# Sortilin N-terminal domain-containing protein: reading a nanobody interface change by change

Target, Sortilin N-terminal domain-containing protein: MGGLPTRRTVNGFAVNPENPKVMFAAMRDGLFRSADAGESWKPVAKEIKNMAAVAVNPKQTDEVYAASEDGTLYVSTDGGTTWTERR
Starting design, a nanobody: QVQLQESGGGLVQAGGSLRLSCAASGTISSDYLTGWYRQAPGKQREWVAGITNSDRTQYADFVKGRFTISRDNAKNTVFLQMNSLKPEDTAVYYCNRFDFSGGGKPTPWGKGTQVTVSS

Here is the predicted structure of the unmutated complex.
């Protein structure tokens, strides 16, 4: 039985359209990546918190964007393996 | 610990419809993603569709427009509505759930439910 102030949802969910085994989930505890179509997941940016959204650029699928609830943007250009903050 | 049971499969003619159910029992987490997968004889299991506990959905390209994933308000059951079925959709269908708050362990695979589409 959980309290109301704790976020317990997967806020964002994206799939790489050119390689659908690669997936992303954005949630309060961070950003997660799967390389096996959602059978297992690993965190990909431990210091990213309160994630609200994630999207793959459909024209350039190595380019992945994520946004925190406070509006901070993060970008990967290597298919979601490494991430940098954008201002 | 969540246990999942698939049901709703059967034999249908091409162009027909089926609705699959993935019923969950046991302890239910709020941080989960449920996926439908399928496996035809001699082929690898492949992802079909997924839905989050916030109703965000994604579909594999081969089923987009024909299948709809949904869940009920009680969060105990996830459905896959399959329309315009083709013989290529013949497979055993499995659901699985990943619980992000439970240490990142997927649920074990169930027995699945057989879908057979005759031409």
């Amino acid at each position: 039985m959980g309290g109301l102030p704790t976020r317990r949802t997967v806020n964002g969910f994206a799939v790489n359209p050119e390689n659908p085994k690669v997936m992303f989930a954005a949630m309060r505890d961070g950003l997660f990546r799967s390389a096996d179509a959602g059978e297992s997941w690993k965190p990909v940016a431990k210091e990213i918190k309160n994630m609200a959204a994630v999207a793959v650029n459909p024209k350039q699928t190595d380019e992945v964007y994520a946004a925190s609830e406070d509006g901070t943007l993060y970008v990967s250009t290597d298919g979601g393996t490494t991430w940098t903050e954008r201002r | 610990q969540v246990q999942l049971q698939e049901s709703g499969g059967g034999l249908v003619q091409a162009g027909g419809s089926l609705r699959l159910s993935c019923a969950a029992s046991g302890t239910i987490s709020s941080d989960y993603l449920t996926g439908w997968y399928r496996q035809a004889p001699g082929k690898q299991r492949e992802w079909v569709a997924g839905i989050t506990n916030s109703d965000r959905t994604q579909y594999a390209d081969f089923v987009k427009g024909r299948f709809t994933i949904s869940r009920d308000n009680a969060k105990n059951t996830v459905f896959l509505q399959m329309n315009s079925l083709k013989p290529e959709d013949t497979a055993v269908y499995y659901c699985n759930r990943f619980d992000f708050s439970g240490g990142g362990k997927p649920t074990p695979w169930g027995k699945g439910t057989q879908v057979t589409v005759s031409s």

Every structure and every binding outcome described here is computed from modelled interfaces; none has been measured.

## Where CDR1 meets CDR2

Numbering simply counts along each chain. In the starting design, the binder's Asp31, in CDR1, lies against the target's Arg8 and Met27 and hydrogen-bonds to the backbone of Thr9. Gly50, in CDR2, only grazes Phe13. What happens with asparagine in place of Asp31 and valine in place of Gly50?

Prediction: this design is predicted to bind worse than the starting one, which stays the best design so far. The model finds no reliable placement for either new side chain, so no new contacts can be read. One likely factor is that asparagine lacks the negative charge aspartate holds near Arg8, but the two changes came together and cannot be separated.

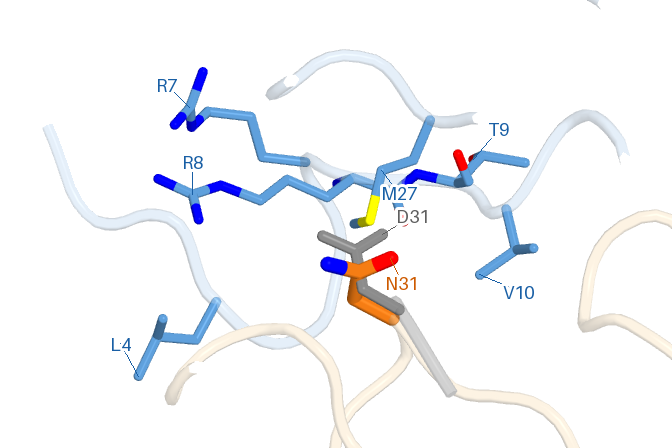
Close-up of asparagine in place of Asp31, with the old side chain in gray, the new one in orange and target residues including Arg8, Thr9 and Met27 in blue. Throughout, dashed lines are the polar contacts of just the one model drawn; the text goes by what most predictions agree on, which may be fewer bonds.

Leu33 of the binder, also in CDR1, rests against Phe13 and Trp41 of the target. Isoleucine has the same atoms, branched differently. What does isoleucine in place of Leu33 do?

Prediction: predicted affinity increases by a large margin, and this becomes the best design so far. Ile33 keeps Phe13 and Trp41 and adds contact with Val10. The different branching probably suits this greasy pocket better, though one extra contact hardly explains so large a gain.

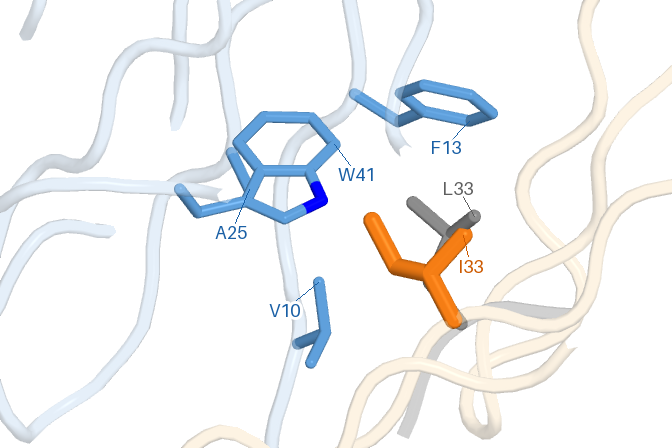
Close-up of isoleucine in place of Leu33, with the target's Val10, Phe13, Ala25 and Trp41.

## The tip of CDR3 and the middle of CDR2

The binder's Phe100, in CDR3, sits among the target's Val10, Ala25, Met27, Phe32 and Trp41. How does the interface take arginine in place of Phe100?

Prediction: this design is predicted to bind far more weakly, so it is set aside. The modelled arginine has no trustworthy position. A likely reason is that a charged side chain is poorly suited to such hydrophobic surroundings.

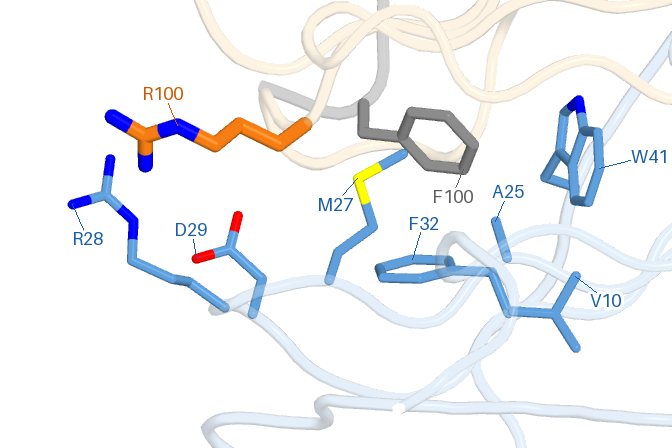
Close-up of arginine in place of Phe100, with target residues including Val10, Met27, Phe32 and Trp41.

Asn53, in the binder's CDR2, hydrogen-bonds to the target's Thr9 and to the backbone of Val10. Would phenylalanine in place of Asn53 be better or worse here?

Prediction: predicted affinity falls sharply, and the best design so far is unchanged. Where the phenylalanine would sit is too uncertain to describe. Its side chain cannot hydrogen-bond as asparagine's does, which probably matters at a spot held by polar contacts.

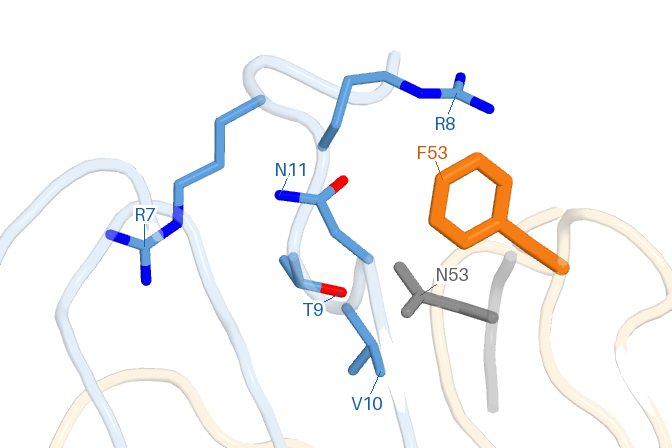
Close-up of phenylalanine in place of Asn53, with target residues including Thr9, Val10 and Asn11.

## CDR1 and the far end of CDR2

In the best design so far, the binder's Ser30 hydrogen-bonds through its own backbone to the target's Thr9. Its neighbor Asp31 hydrogen-bonds to Thr9 and lies against it, with the like charge of the target's Asp29 close by. What follows from phenylalanine in place of Ser30 together with methionine in place of Asp31?

Prediction: the pair is predicted to impair binding, and neither change is kept. Neither new side chain holds a lasting contact with the target. Elsewhere, the binder's Tyr32 now meets Arg8 and its Arg56 meets Asn11 and Gly12, while Phe100 loses Val10. Removing the like charge near Asp29 does not rescue the design; the lost polar contacts with Thr9 probably cost more, though the pair cannot be split.

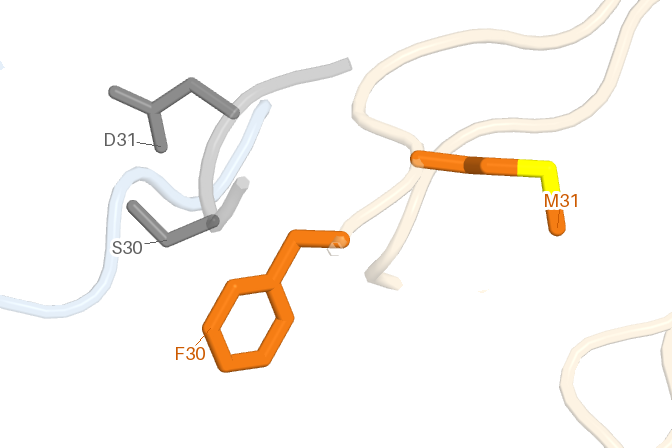
Close-up of methionine in place of Asp31 and phenylalanine in place of Ser30, with the old binder laid onto the new pose and no target residue close enough to be drawn.

Ser30 is paired next with Gln58, near the end of the binder's CDR2. Gln58 hydrogen-bonds to the backbone of the target's Phe13 and rests against Phe13 and Val15. What do threonine in place of Ser30 and tyrosine in place of Gln58 do together?

Prediction: this design is predicted to bind much worse than the best design so far, which carries on unchanged. The model cannot place either new residue with confidence. Tyrosine's bulk may be too much where glutamine fitted, but the threonine change could also contribute.

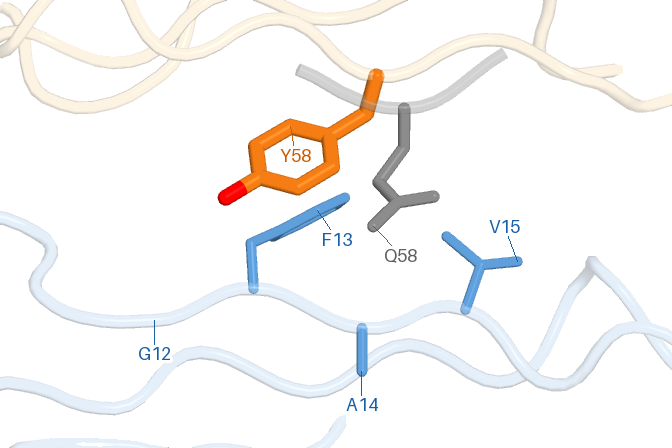
Close-up of tyrosine in place of Gln58, with the target's Gly12, Phe13, Ala14 and Val15.

## CDR3 in the hydrophobic pocket

Now lysine takes the place of Gln58, with its contacts to Phe13 and Val15, and glutamine takes the place of Phe100, which sits among Val10, Ala25, Met27, Phe32 and Trp41. Can the interface accept both?

Prediction: predicted affinity decreases by a large amount, and the changes are dropped. No dependable new contacts emerge at either position. Glutamine is polar and not aromatic, a probable handicap among Phe100's greasy neighbors, but the lysine's share of the loss is unknown.

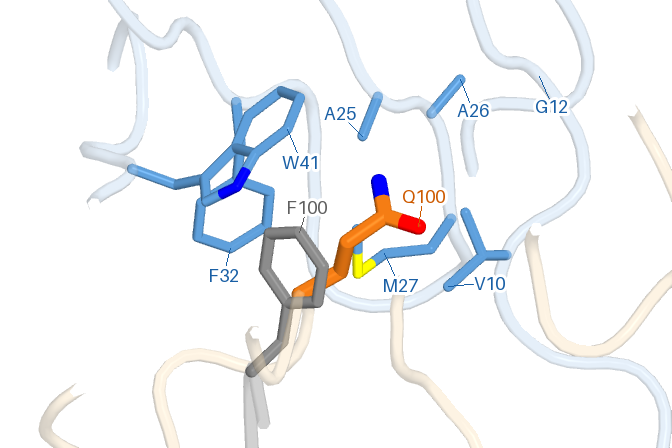
Close-up of glutamine in place of Phe100, laid onto the earlier design's pose, with target residues including Val10, Met27, Phe32 and Trp41.

Valine is hydrophobic like phenylalanine, but smaller and without a ring. With Phe100 touching the same five target residues, what does valine in its place do?

Prediction: this single change is predicted to make binding far weaker, so Phe100 stays. The whole pose shifts. Val100 only grazes Pro5, Thr6, Arg7, Arg8, Val10 and Met27. The binder's Asp61 now reaches Pro58, and its Phe98 reaches Phe13 and Met23. In exchange, Asp31 is no longer close to Asp29, Ile33 loses Trp41, and Tyr37 loses its hydrogen bond to the backbone of Ala37. Hydrophobic character alone seems not to be enough; the size of the aromatic ring likely matters too.

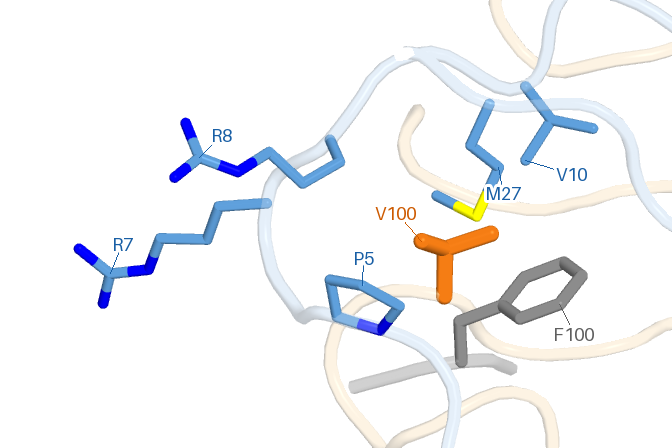
Close-up of valine in place of Phe100, with the old binder laid onto the new pose and target residues including Arg8, Val10 and Met27.

## Along CDR2

Thr57, in the binder's CDR2, makes only slight contact with the target's Phe13. How much does methionine in place of Thr57 matter?

Prediction: predicted affinity stays about the same, and the best design so far is kept. Met57 also just brushes Phe13. With so little contact before or after, a small effect is unsurprising.

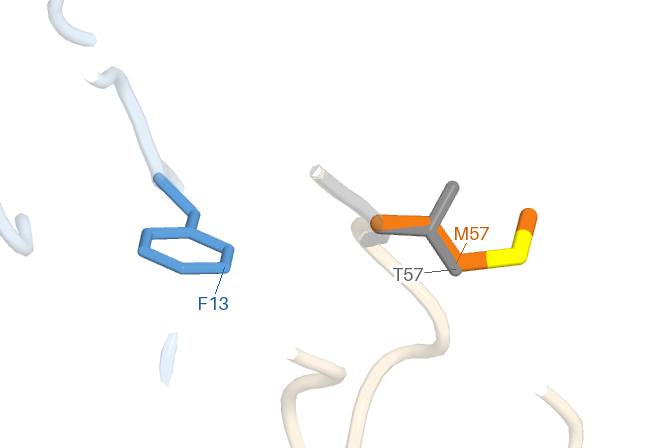
Close-up of methionine in place of Thr57, with the target's Phe13.

The binder's Thr52 does more: it hydrogen-bonds to the backbone of Val10 and lies against Val10 and Phe13. What happens with arginine in place of Thr52 and leucine in place of Thr57, which grazes Phe13?

Prediction: this design is predicted to bind far worse, and it goes no further. Neither replacement can be positioned reliably. Arginine is large and charged, which probably sits badly beside Val10 and Phe13. Methionine at position 57 made little difference, but leucine there was never tried alone.

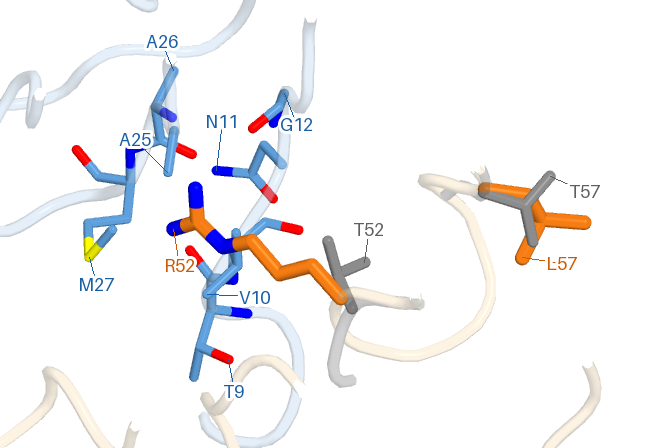
Close-up of arginine in place of Thr52 and leucine in place of Thr57, laid onto the earlier design's pose, with target residues including Thr9, Val10 and Asn11.

Arg56, also in the binder's CDR2, hydrogen-bonds to the backbone of the target's Asn11. Suppose leucine replaces Arg56 while arginine replaces Thr52, the residue bonded to Val10's backbone and resting on Val10 and Phe13. What then?

Prediction: the two changes are predicted to impair binding severely, leaving the best design so far in place. Again, the new side chains have no credible position. Leucine's side chain cannot form the hydrogen bond that Arg56 made, a plausible part of the loss alongside the arginine at 52.

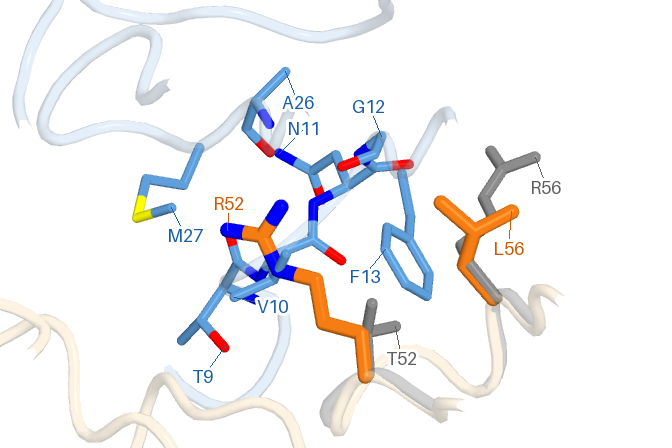
Close-up of arginine in place of Thr52 and leucine in place of Arg56, laid onto the earlier design's pose, with target residues including Val10, Asn11 and Phe13.

Smaller polar residues can be tried at the same two positions. With Thr52 on Val10 and Phe13, and Arg56 bonded to Asn11's backbone, what do asparagine in place of Thr52 and serine in place of Arg56 do?

Prediction: predicted affinity drops steeply here as well, and both original residues stay. The contacts of Asn52 and Ser56 remain unresolved. Serine is much shorter than arginine and uncharged, so it may not replace what Arg56 does, but the pair does not show which change costs more.

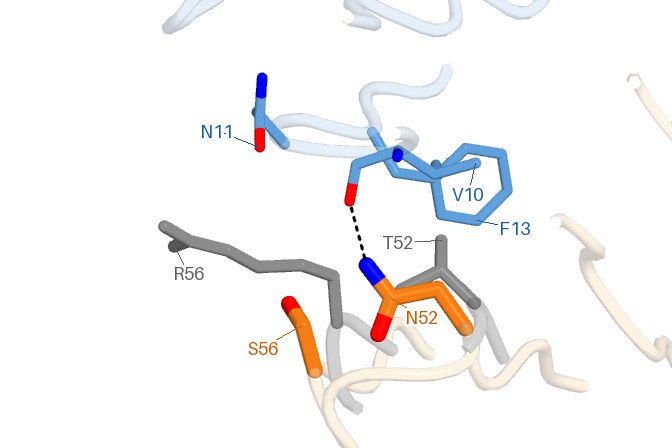
Close-up of asparagine in place of Thr52 and serine in place of Arg56, with the target's Val10, Asn11 and Phe13.

## CDR2 and CDR3 together

Gln58 of the binder holds the backbone of Phe13 and rests on Phe13 and Val15, while Pro106, in CDR3, barely meets the target's Glu39. What do asparagine in place of Gln58 and arginine in place of Pro106 bring?

Prediction: together they are predicted to improve binding, and this becomes the best design so far. Asn58 keeps all of Gln58's contacts, and Arg106 now lies against Glu39. The opposite charges of arginine and glutamate probably help, though neither change was tested alone.

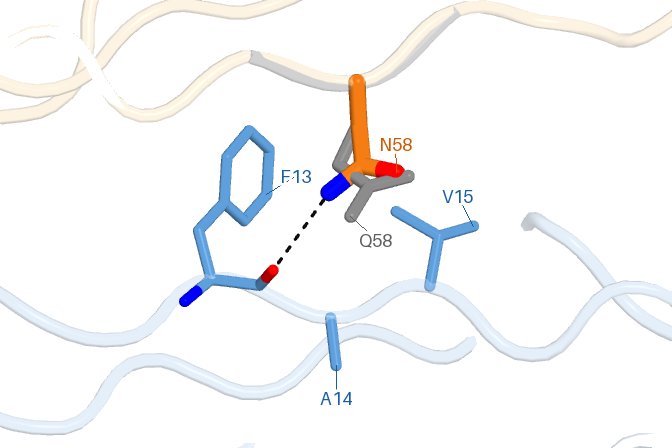
Close-up of asparagine in place of Gln58, with the target's Phe13, Ala14 and Val15.

The binder's Asn58 now bonds to Phe13's backbone and touches Phe13 and Val15. Phe98, in CDR3, lies against the target's Ser40 and Trp41. How does the design respond to glycine in place of Asn58 and leucine in place of Phe98?

Prediction: this design is predicted to bind far more weakly, and it is not adopted. Neither position has a dependable model. Glycine has no side chain with which to keep Asn58's contacts, which likely contributes; the loss of an aromatic ring beside Trp41 may add to it.

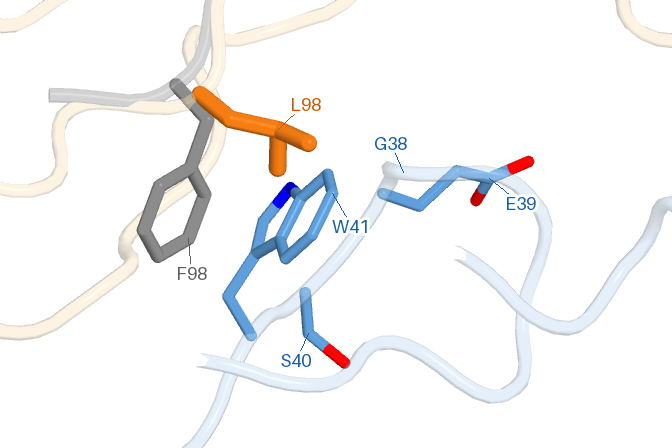
Close-up of leucine in place of Phe98, laid onto the earlier design's pose, with the target's Gly38, Glu39, Ser40 and Trp41.

## CDR1 and CDR2 revisited

In the best design so far, Ser30 has no settled contact with the target, and Gly50 only skims Phe13. What if aspartate takes the place of both?

Prediction: predicted affinity falls by a large amount, and both changes are discarded. Their placement is too unsure to interpret. Aspartate at 50 puts a charged side chain near Phe13 where glycine had none, a possible cause, but position 30 changed too.

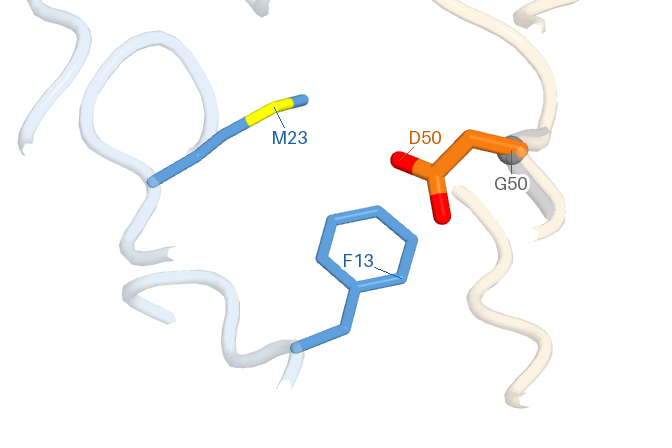
Close-up of aspartate in place of Gly50, laid onto the earlier design's pose, with the target's Phe13 and Met23.

Asp31 of the binder touches Arg8, Thr9, Val10 and Met27, hydrogen-bonds to Thr9's backbone and sits near the like-charged Asp29. Ser54, in CDR2, hydrogen-bonds to the backbone of Val10. What do glutamate in place of Asp31 and alanine in place of Ser54 do?

Prediction: this design is predicted to bind better, and it becomes the best design so far. Glu31 rests on Arg8, Met27 and Asp29 and hydrogen-bonds to the backbones of Arg28 and Asp29, though the like charge of Asp29 remains close. Ala54 only skims Thr9, Val10 and Asn11. Glutamate keeps the negative charge near Arg8 with a longer side chain, which may outweigh the bond lost at 54, but the changes were not separated.

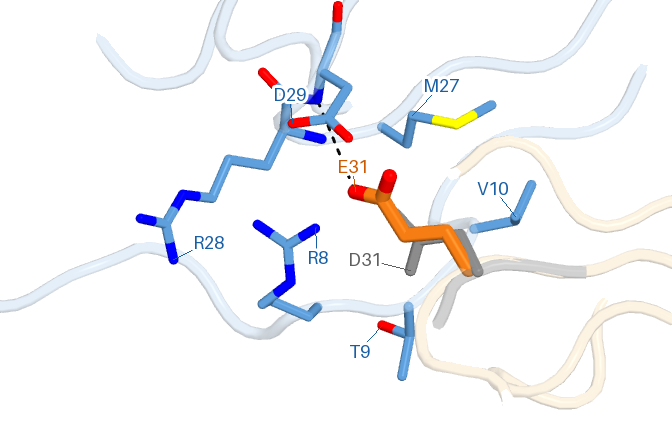
Close-up of glutamate in place of Asp31, with target residues including Arg8, Met27, Arg28 and Asp29.

Tyr32, in the binder's CDR1, has slight contact with the target's Val10, as Thr57 does with Phe13. What changes with phenylalanine in place of Tyr32 and serine in place of Thr57?

Prediction: predicted affinity is essentially unchanged, so the best design so far stands. Phe32 and Ser57 make the same faint contacts as before. Neither the hydroxyl lost from tyrosine nor the methyl lost from threonine seems to matter much here.

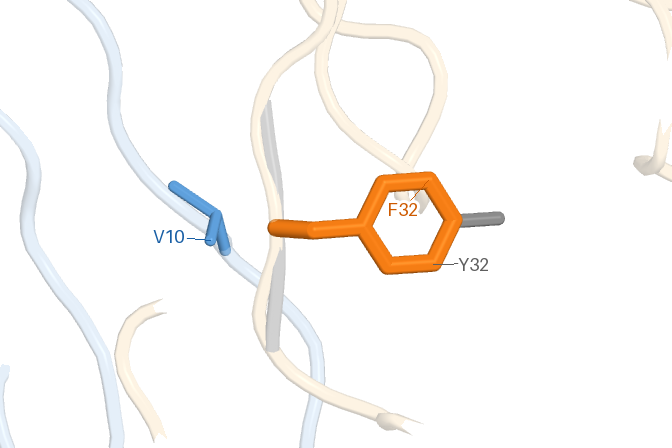
Close-up of phenylalanine in place of Tyr32, with the target's Val10.

## The whole interface

The best design overall carries Glu31, Ile33, Ala54, Asn58 and Arg106, and is predicted to bind far more tightly than the starting design.

Final design: QVQLQESGGGLVQAGGSLRLSCAASGTISSEYITGWYRQAPGKQREWVAGITNADRTNYADFVKGRFTISRDNAKNTVFLQMNSLKPEDTAVYYCNRFDFSGGGKRTPWGKGTQVTVSS

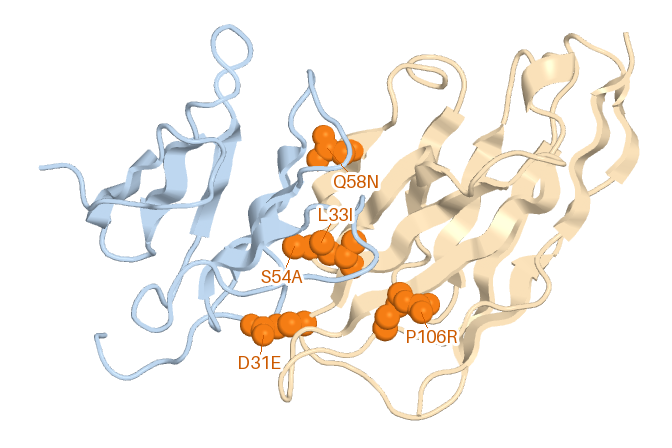
The whole final complex, with the target in pale blue, the binder in pale orange and the side chains that differ from the start as orange spheres.

## What this target wants from a binder

The predictions favor a large aromatic residue at binder position 100, among the target's Val10, Ala25, Met27, Phe32 and Trp41. Arginine and valine each fail there alone, and glutamine fails as part of a pair. Isoleucine at 33 is the clearest single improvement, and Phe98 beside Trp41 looks worth keeping, though its only replacement came with another change.

Along CDR2, the predictions favor side chains that hydrogen-bond to the target's backbone: Thr52 and Asn53 to Val10, Arg56 to Asn11, and a compact amide at 58 to Phe13. Both glutamine and asparagine serve at 58, while designs with tyrosine, lysine or glycine there do far worse, always alongside a second change. Gly50 is best left alone, since both designs that gave it a side chain lost ground.

Charge matters at the edges. An acid at 31 suits the region around Arg8, with glutamate appearing in the better design, and arginine at 106 suits Glu39, which the binder's Arg45 also meets in a salt bridge. Positions 32 and 57 tolerate modest changes and offer little to gain. What to avoid, on these predictions, is charge in the hydrophobic pocket, bulk or lost hydrogen bonds along CDR2, and loss of the acid at 31.